# Minibinder variants against a Cytophagales CopG family transcriptional regulator

Target, a CopG family transcriptional regulator (possibly one domain of it): MTRTEFINTFNSFPARDRLLIAKQIQTEMADQLFEELDSELPDETISMADIMKEVKAYRNARKKKD

Starting minibinder, 88 residues: NKVKKSSKEKFDYVLADNESKVDAVQELIDVAEISKNNPKSGSQIEIAKALIPMIERIIKVLLTFSDDEEEKKELEALAAKLKKLRAQ

Modelled complex:
Amino acid sequence: MTRTEFINTFNSFPARDRLLIAKQIQTEMADQLFEELDSELPDETISMADIMKEVKAYRNARKKKD
Amino acid sequence: NKVKKSSKEKFDYVLADNESKVDAVQELIDVAEISKNNPKSGSQIEIAKALIPMIERIIKVLLTFSDDEEEKKELEALAAKLKKLRAQ
């Protein structure tokens, strides 16, 4: 499918459908930007588990202020 | 492949318990600040060092795709706070 054919097909949809398709494309582009920015990470010295442990500790400390 | 679950997955985990994306970013900044300023071990210092660039990426993505001017203003304020945290 050429770019022109895609644009013509997209413009044939009702405005609501065009909006929903655009939102889905934006979501996929945001995910791709995350991946591109994460590929610039030098090393994986700290794991996801380590970060989530600190987030949990922060949340628990806030809860214990009752 | 290696990075497919990095910053996005961490942000999604935090966002699940927050009312907004702004609140989730604020929580991550608070965690980084506490870890940097009150480290109980060397691993907390390393966690703060890893969190700051991660939060910067999250803010960059959110600003790129936000269509809410109030959200953008709040995210820009949080980015400025994070820049100060990195500098200290």

The site on the target comprised two helical stretches and the loop between them. One stretch presented Leu33, Phe34 and Leu37 beside the acidic Asp31 and Asp38. The other presented Met48, Ile51, Met52, Val55 and Tyr58 among the charged Asp50, Glu54 and Arg59.

All structures here were computed, and every statement about binding is a prediction from a modelled interface, not a measurement. Each variant was built on and compared with the reference, the best design up to that point.

## Contacts with the target's helices

Lys8→Arg + Val31→Thr + Phe65→Trp ranked lower than the starting design. Originally, Lys8 had formed a salt bridge with target Asp31, Val31 had rested against target Val55 and Tyr58, and Phe65 had covered target Met29, Ala30 and Leu33. The variant could not be placed reliably on the target, so its contacts were unknown.

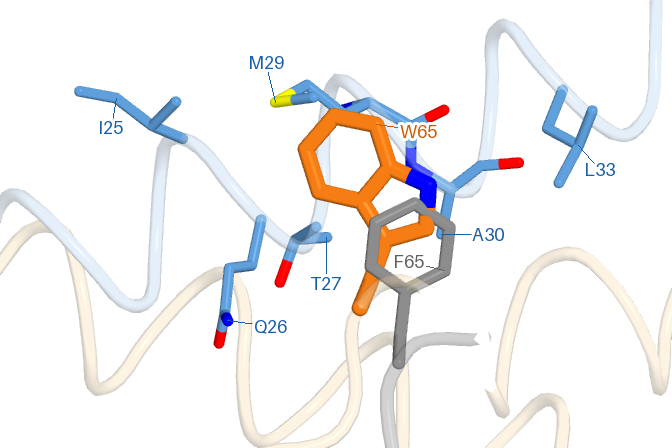
Phe65→Trp, overlaid on the earlier pose near target Met29, Ala30 and Leu33, with the old side chain gray, the new one orange and target residues blue. These views use one predicted model apiece and draw its polar contacts as dashes; the discussion ignores those that don't recur across predictions.

Ser6→Ala + Val14→Ser + Leu51→Ala also reduced predicted binding. Ser6 had only grazed the target, Val14 had hydrogen-bonded through its backbone to target Arg59, and Leu51 had leaned on target Ile51. Shrinking two hydrophobic side chains may have cost packing, but no dependable pose was available to check this.

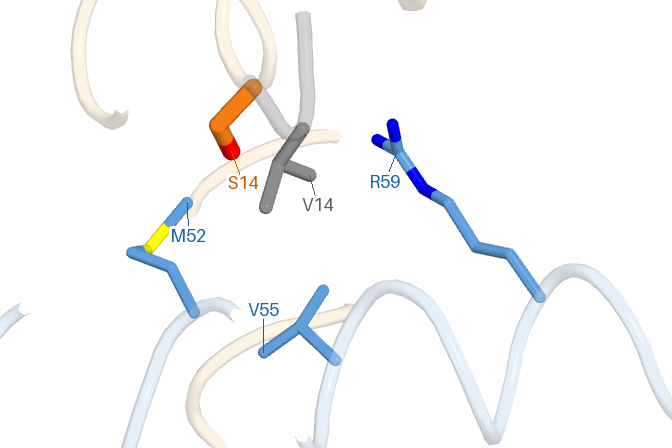
Val14→Ser near target Met52, Val55 and Arg59.

Ser43→Lys was predicted to strengthen binding and became the reference. The serine had scarcely reached target Ile46, whereas the lysine, on binder helix 3, formed a salt bridge with target Asp50. Its length and positive charge probably suited that acidic neighbour.

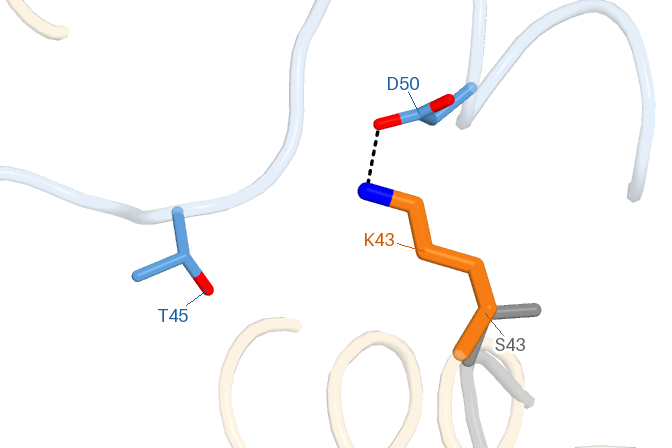
Ser43→Lys beside target Thr45 and Asp50.

Lys10→Leu + Ser35→Leu + Lys60→Ile ranked higher, and all three mutations were carried forward. On binder helix 1, position 10 gave up a salt bridge with target Glu44 and settled against target Ile51 and Met52, a natural setting for leucine. Leu35 packed against target Glu54, which the serine had hardly touched, and Ile60 retained the contact with target Leu37. More nonpolar packing plausibly helped, though no single mutation could be credited.

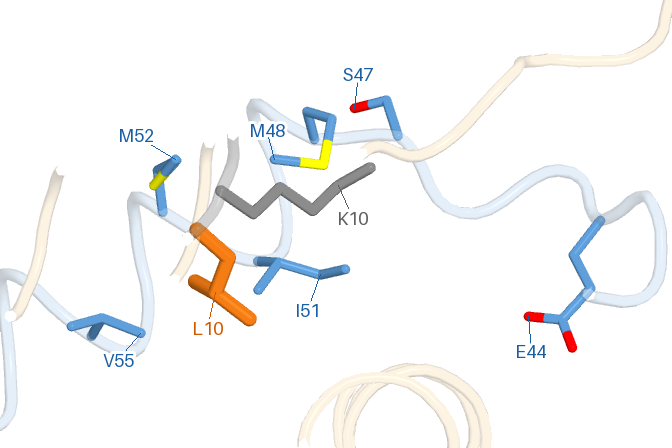
Lys10→Leu among target Glu44, Met48, Ile51 and Met52.

## Around target Phe34 and Asp50

With Glu9→Gly + Asp17→Trp + Val61→Tyr, predicted binding fell sharply. Gly9 lost most of the glutamate's contact with target Met48 and Met52, and Trp17 lost the salt bridge to target Arg59. Tyr61 still met target Ala30 and Leu33, but no longer Phe34. Any of these losses, or glycine's tendency to loosen a helix, could have contributed.

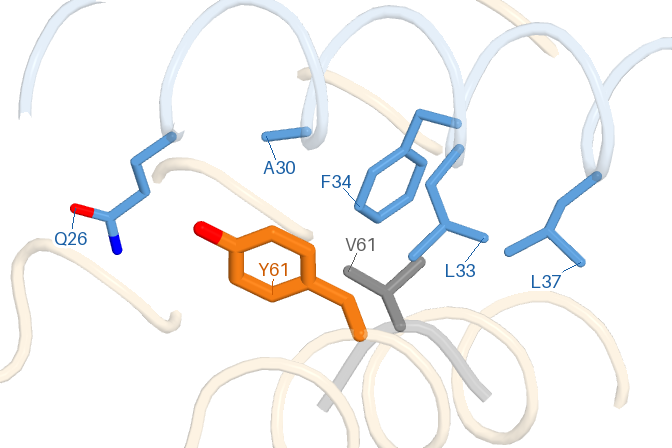
Val61→Tyr facing target Ala30, Leu33 and Phe34.

Ile58→Leu alone ranked far lower. Both side chains packed against target Phe34, so the contacts did not explain the size of the drop. The position may depend on the shape of isoleucine, which branches closer to the backbone.

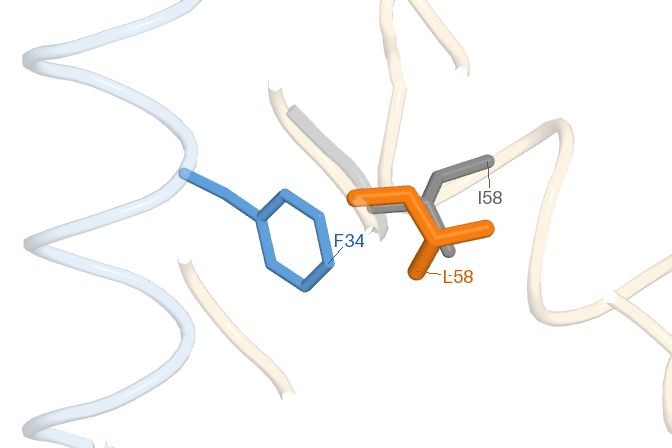
Ile58→Leu against target Phe34.

Predicted binding improved with Lys43→Arg + Glu46→Asp, which became the reference. Arg43 preserved the salt bridge to target Asp50, and the shorter Asp46 still touched target Ile46. Arginine may have paired better with the carboxylate, but the contacts changed little and the two mutations were not separated.

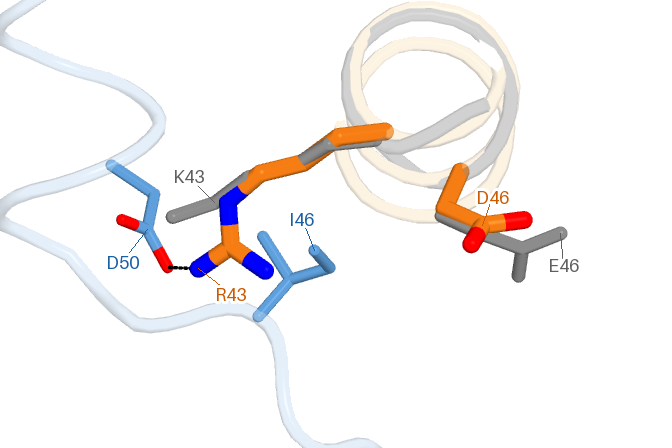
Lys43→Arg + Glu46→Asp beside target Ile46 and Asp50.

## The rim of the interface

Phe65→Tyr left predicted binding essentially unchanged and was not kept. The ring, at the end of binder helix 3, stayed on target Met29, Ala30 and Leu33. It also reached target Gln26 and hydrogen-bonded to the Met29 backbone, perhaps only repaying the cost of removing water from the hydroxyl.

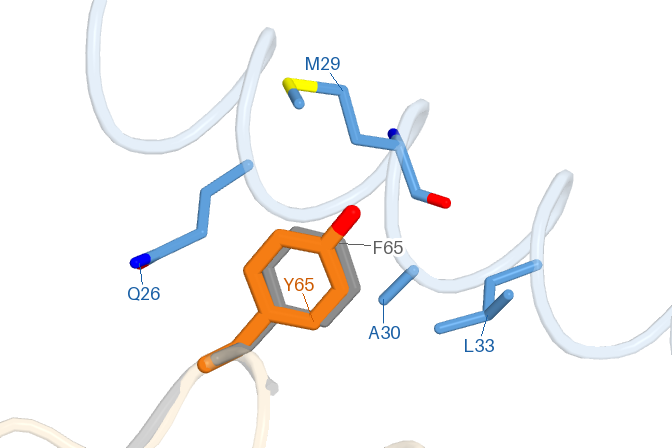
Phe65→Tyr with target Gln26, Met29, Ala30 and Leu33.

Leu35→Ile ranked about level with the reference, so leucine stayed. Either isomer lay against target Glu54, suggesting that branching mattered little at this position on binder helix 2.

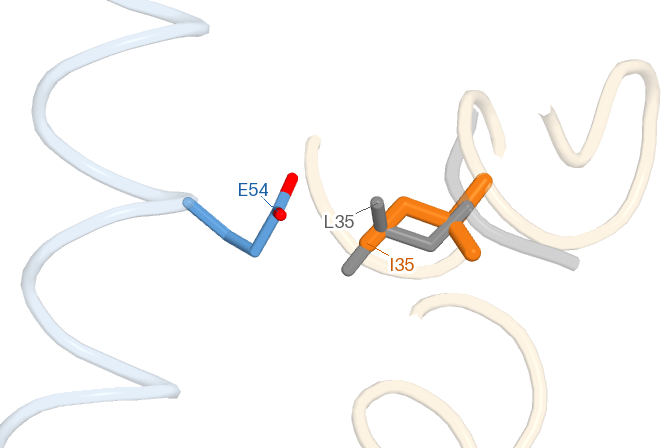
Leu35→Ile next to target Glu54.

Arg57→Glu made little difference to predicted binding and was not adopted. Like arginine, the glutamate lay along target Leu37 and Leu41. Its hydrogen bond went to the backbone of target Asp38 instead of Leu37, with the two negative charges close together. Tolerance of this reversal suggested that a flexible chain's fit mattered more than its charge.

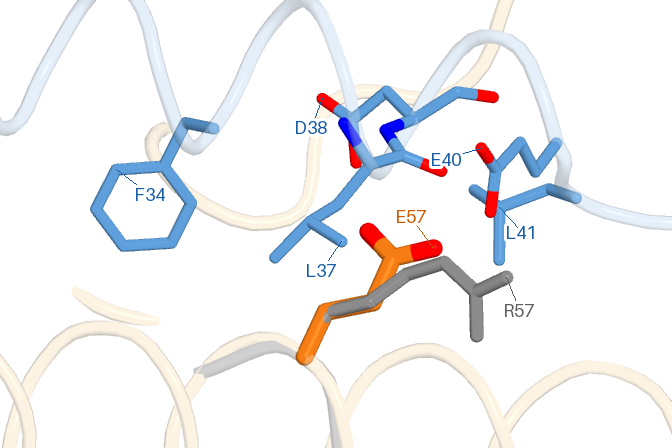
Arg57→Glu among target Leu37, Asp38, Glu40 and Leu41.

Asp17→Ser likewise ranked about the same, leaving the reference in place. The short serine lost the salt bridge to target Arg59, and binder Val14 lost its backbone hydrogen bond to that residue. These polar links apparently contributed little overall.

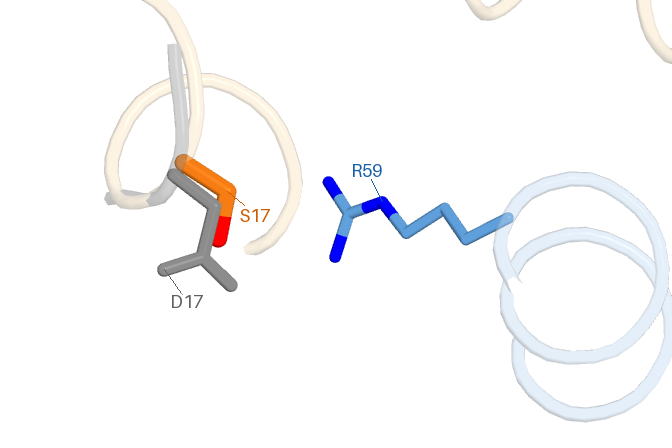
Asp17→Ser near target Arg59.

## Packing along the helical faces

Leu10→Phe + Leu35→Lys was predicted to weaken binding greatly. Where Leu10 had touched target Ile51, the ring also reached target Met48, Met52 and Val55, and Lys35 added a salt bridge to target Glu54. However, binder Lys2 and Lys5 lost contacts in and beside the target's loop. The larger ring may have displaced the binder's N-terminal segment, although its effect was not isolated.

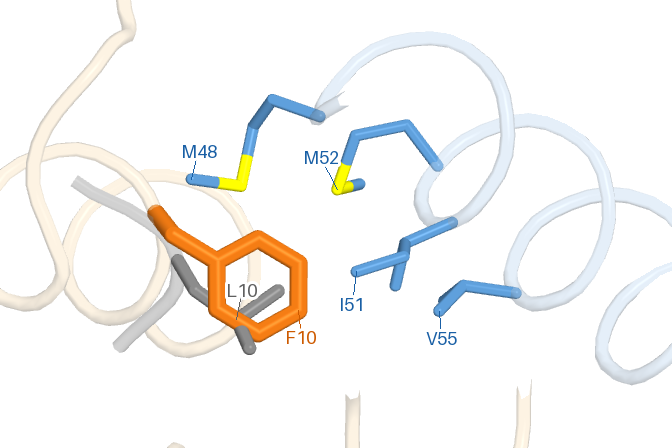
Leu10→Phe against target Met48, Ile51, Met52 and Val55.

Ser7→Tyr ranked far below the reference. The serine had sat against target Phe34 and hydrogen-bonded through its side chain to target Asp38. Tyrosine kept only the backbone bond to Asp38 and spread onto target Leu37 and Leu41, while binder Met54, Arg57 and Ile60 each lost a contact there. The ring probably crowded helix 3.

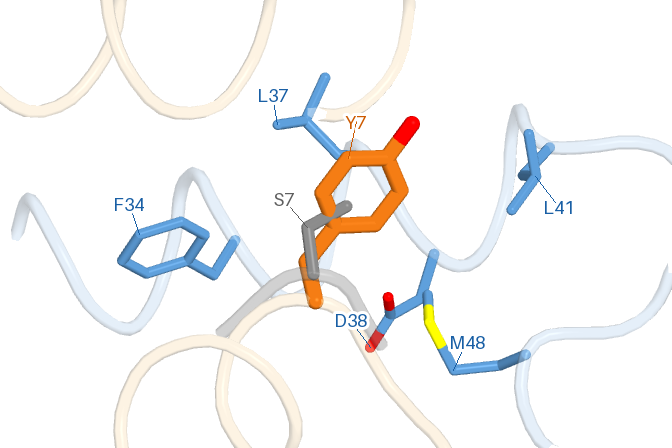
Ser7→Tyr among target Phe34, Leu37, Asp38 and Leu41.

Predicted binding was reduced by Val31→Met + Leu35→Ser + Ile60→Lys. Met31 kept valine's partners, target Glu54, Val55 and Tyr58, but neighbouring binder Asp30 lost its hold on Tyr58. Ser35 made no lasting contact, while Lys60 still touched target Leu37. Both the longer methionine and the return to starting residues at 35 and 60 were possible causes.

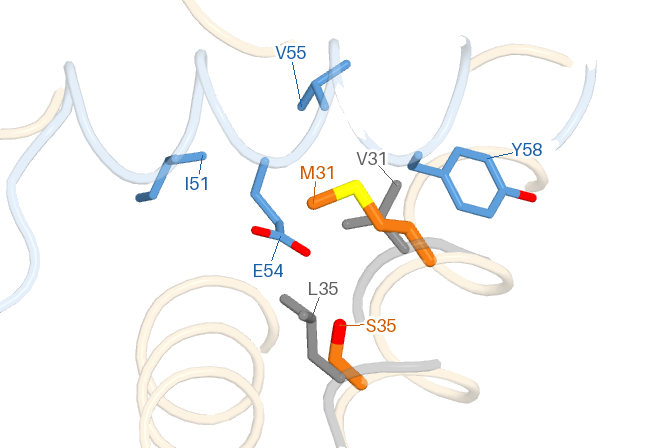
Val31→Met + Leu35→Ser near target Glu54, Val55 and Tyr58.

Arg57→Trp markedly reduced predicted binding. Tryptophan remained on target Leu37 and Leu41 but lacked the hydrogen bond to the target backbone that both arginine and glutamate had made. Binder Lys5 also lost its contacts with target Ile46 and Met48, so the rigid ring may have disturbed the nearby fit.

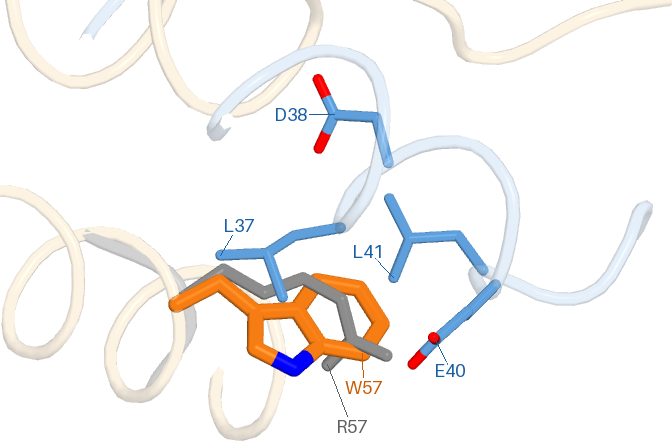
Arg57→Trp beside target Leu37, Asp38, Glu40 and Leu41.

## The target's loop and its flanks

Lys5→Leu ranked higher and became the reference. In the binder's N-terminal loop, lysine had touched target Met48 and hydrogen-bonded to the backbone of target Ile46. Leucine instead nestled among target Glu44, Ile46, Ser47, Met48 and Ile51, and binder Val3 gained a backbone-to-backbone hydrogen bond with Glu44. A nonpolar side chain in this partly hydrophobic patch seemed to anchor the two loops together.

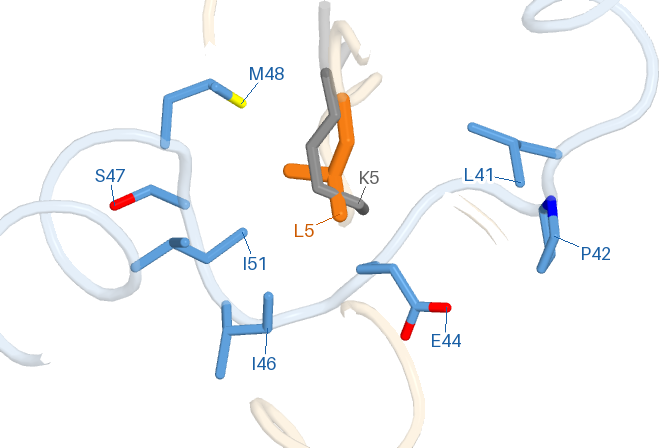
Lys5→Leu among target Glu44, Ile46, Ser47, Met48 and Ile51.

Gln44→Lys + Met54→Phe + Val61→Leu ranked much lower. Lys44 lost the glutamine's hydrogen bond to target Glu54, and Phe54 met target Leu41 instead of Met48 and Ile51. Leu61 kept valine's partners, target Ala30, Leu33 and Phe34. Binder Leu5 also lost contact with target Ile46 and Ile51, suggesting disrupted packing that could not be assigned to one mutation.

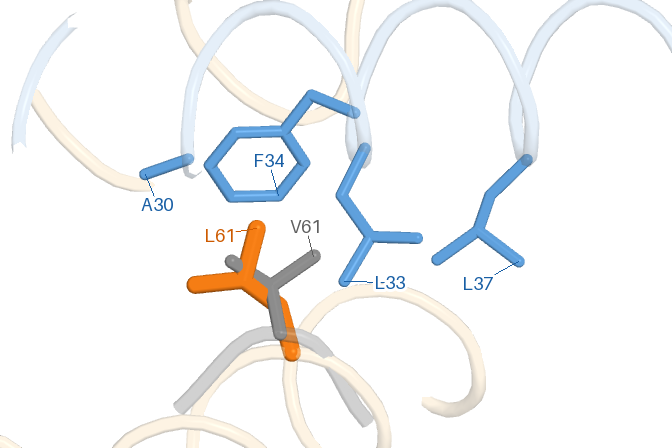
Val61→Leu facing target Ala30, Leu33, Phe34 and Leu37.

## The whole interface

The best design ranked far above the start and carried Lys5→Leu + Lys10→Leu + Ser35→Leu + Ser43→Arg + Glu46→Asp + Lys60→Ile. Its interface was modelled with confidence.

Final sequence: NKVKLSSKELFDYVLADNESKVDAVQELIDVAEILKNNPKSGRQIDIAKALIPMIERIIIVLLTFSDDEEEKKELEALAAKLKKLRAQ

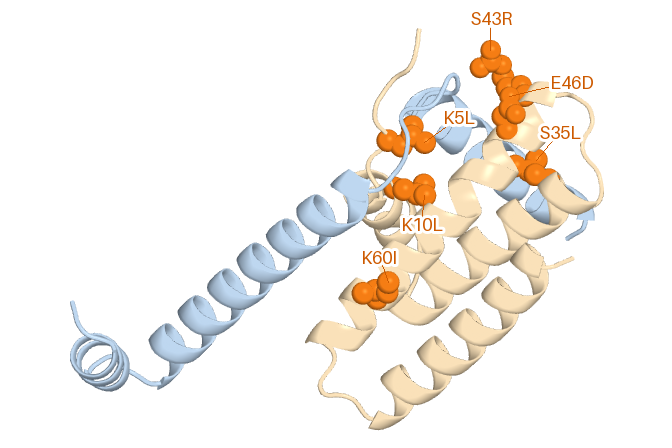
The final complex, with the target pale blue, the binder pale orange and side chains that differ from the start shown as orange spheres.

The predictions favor closely fitted hydrophobic side chains on two target patches. Around target Ile46, Met48 and Ile51, they favor leucine at binder position 5, supported by Leu10 and Met54, whose positions were only changed in combination with others. Around target Leu33, Phe34 and Leu37, they favor isoleucine at binder position 58 and a small, hydrogen-bonding serine at 7, with less direct evidence for Ile60 and Val61.

At the edges, the predictions favor a long, positive side chain at binder position 43 facing target Asp50. They accept leucine or isoleucine at 35, phenylalanine or tyrosine at 65, and a flexible hydrogen-bonding residue of either charge at 57, while the salt bridge from binder Asp17 appears dispensable. They argue against leucine at 58, large rings at 7 and 57 and, less certainly, rings at 10, 54 and 61, even where a ring touches more of the target.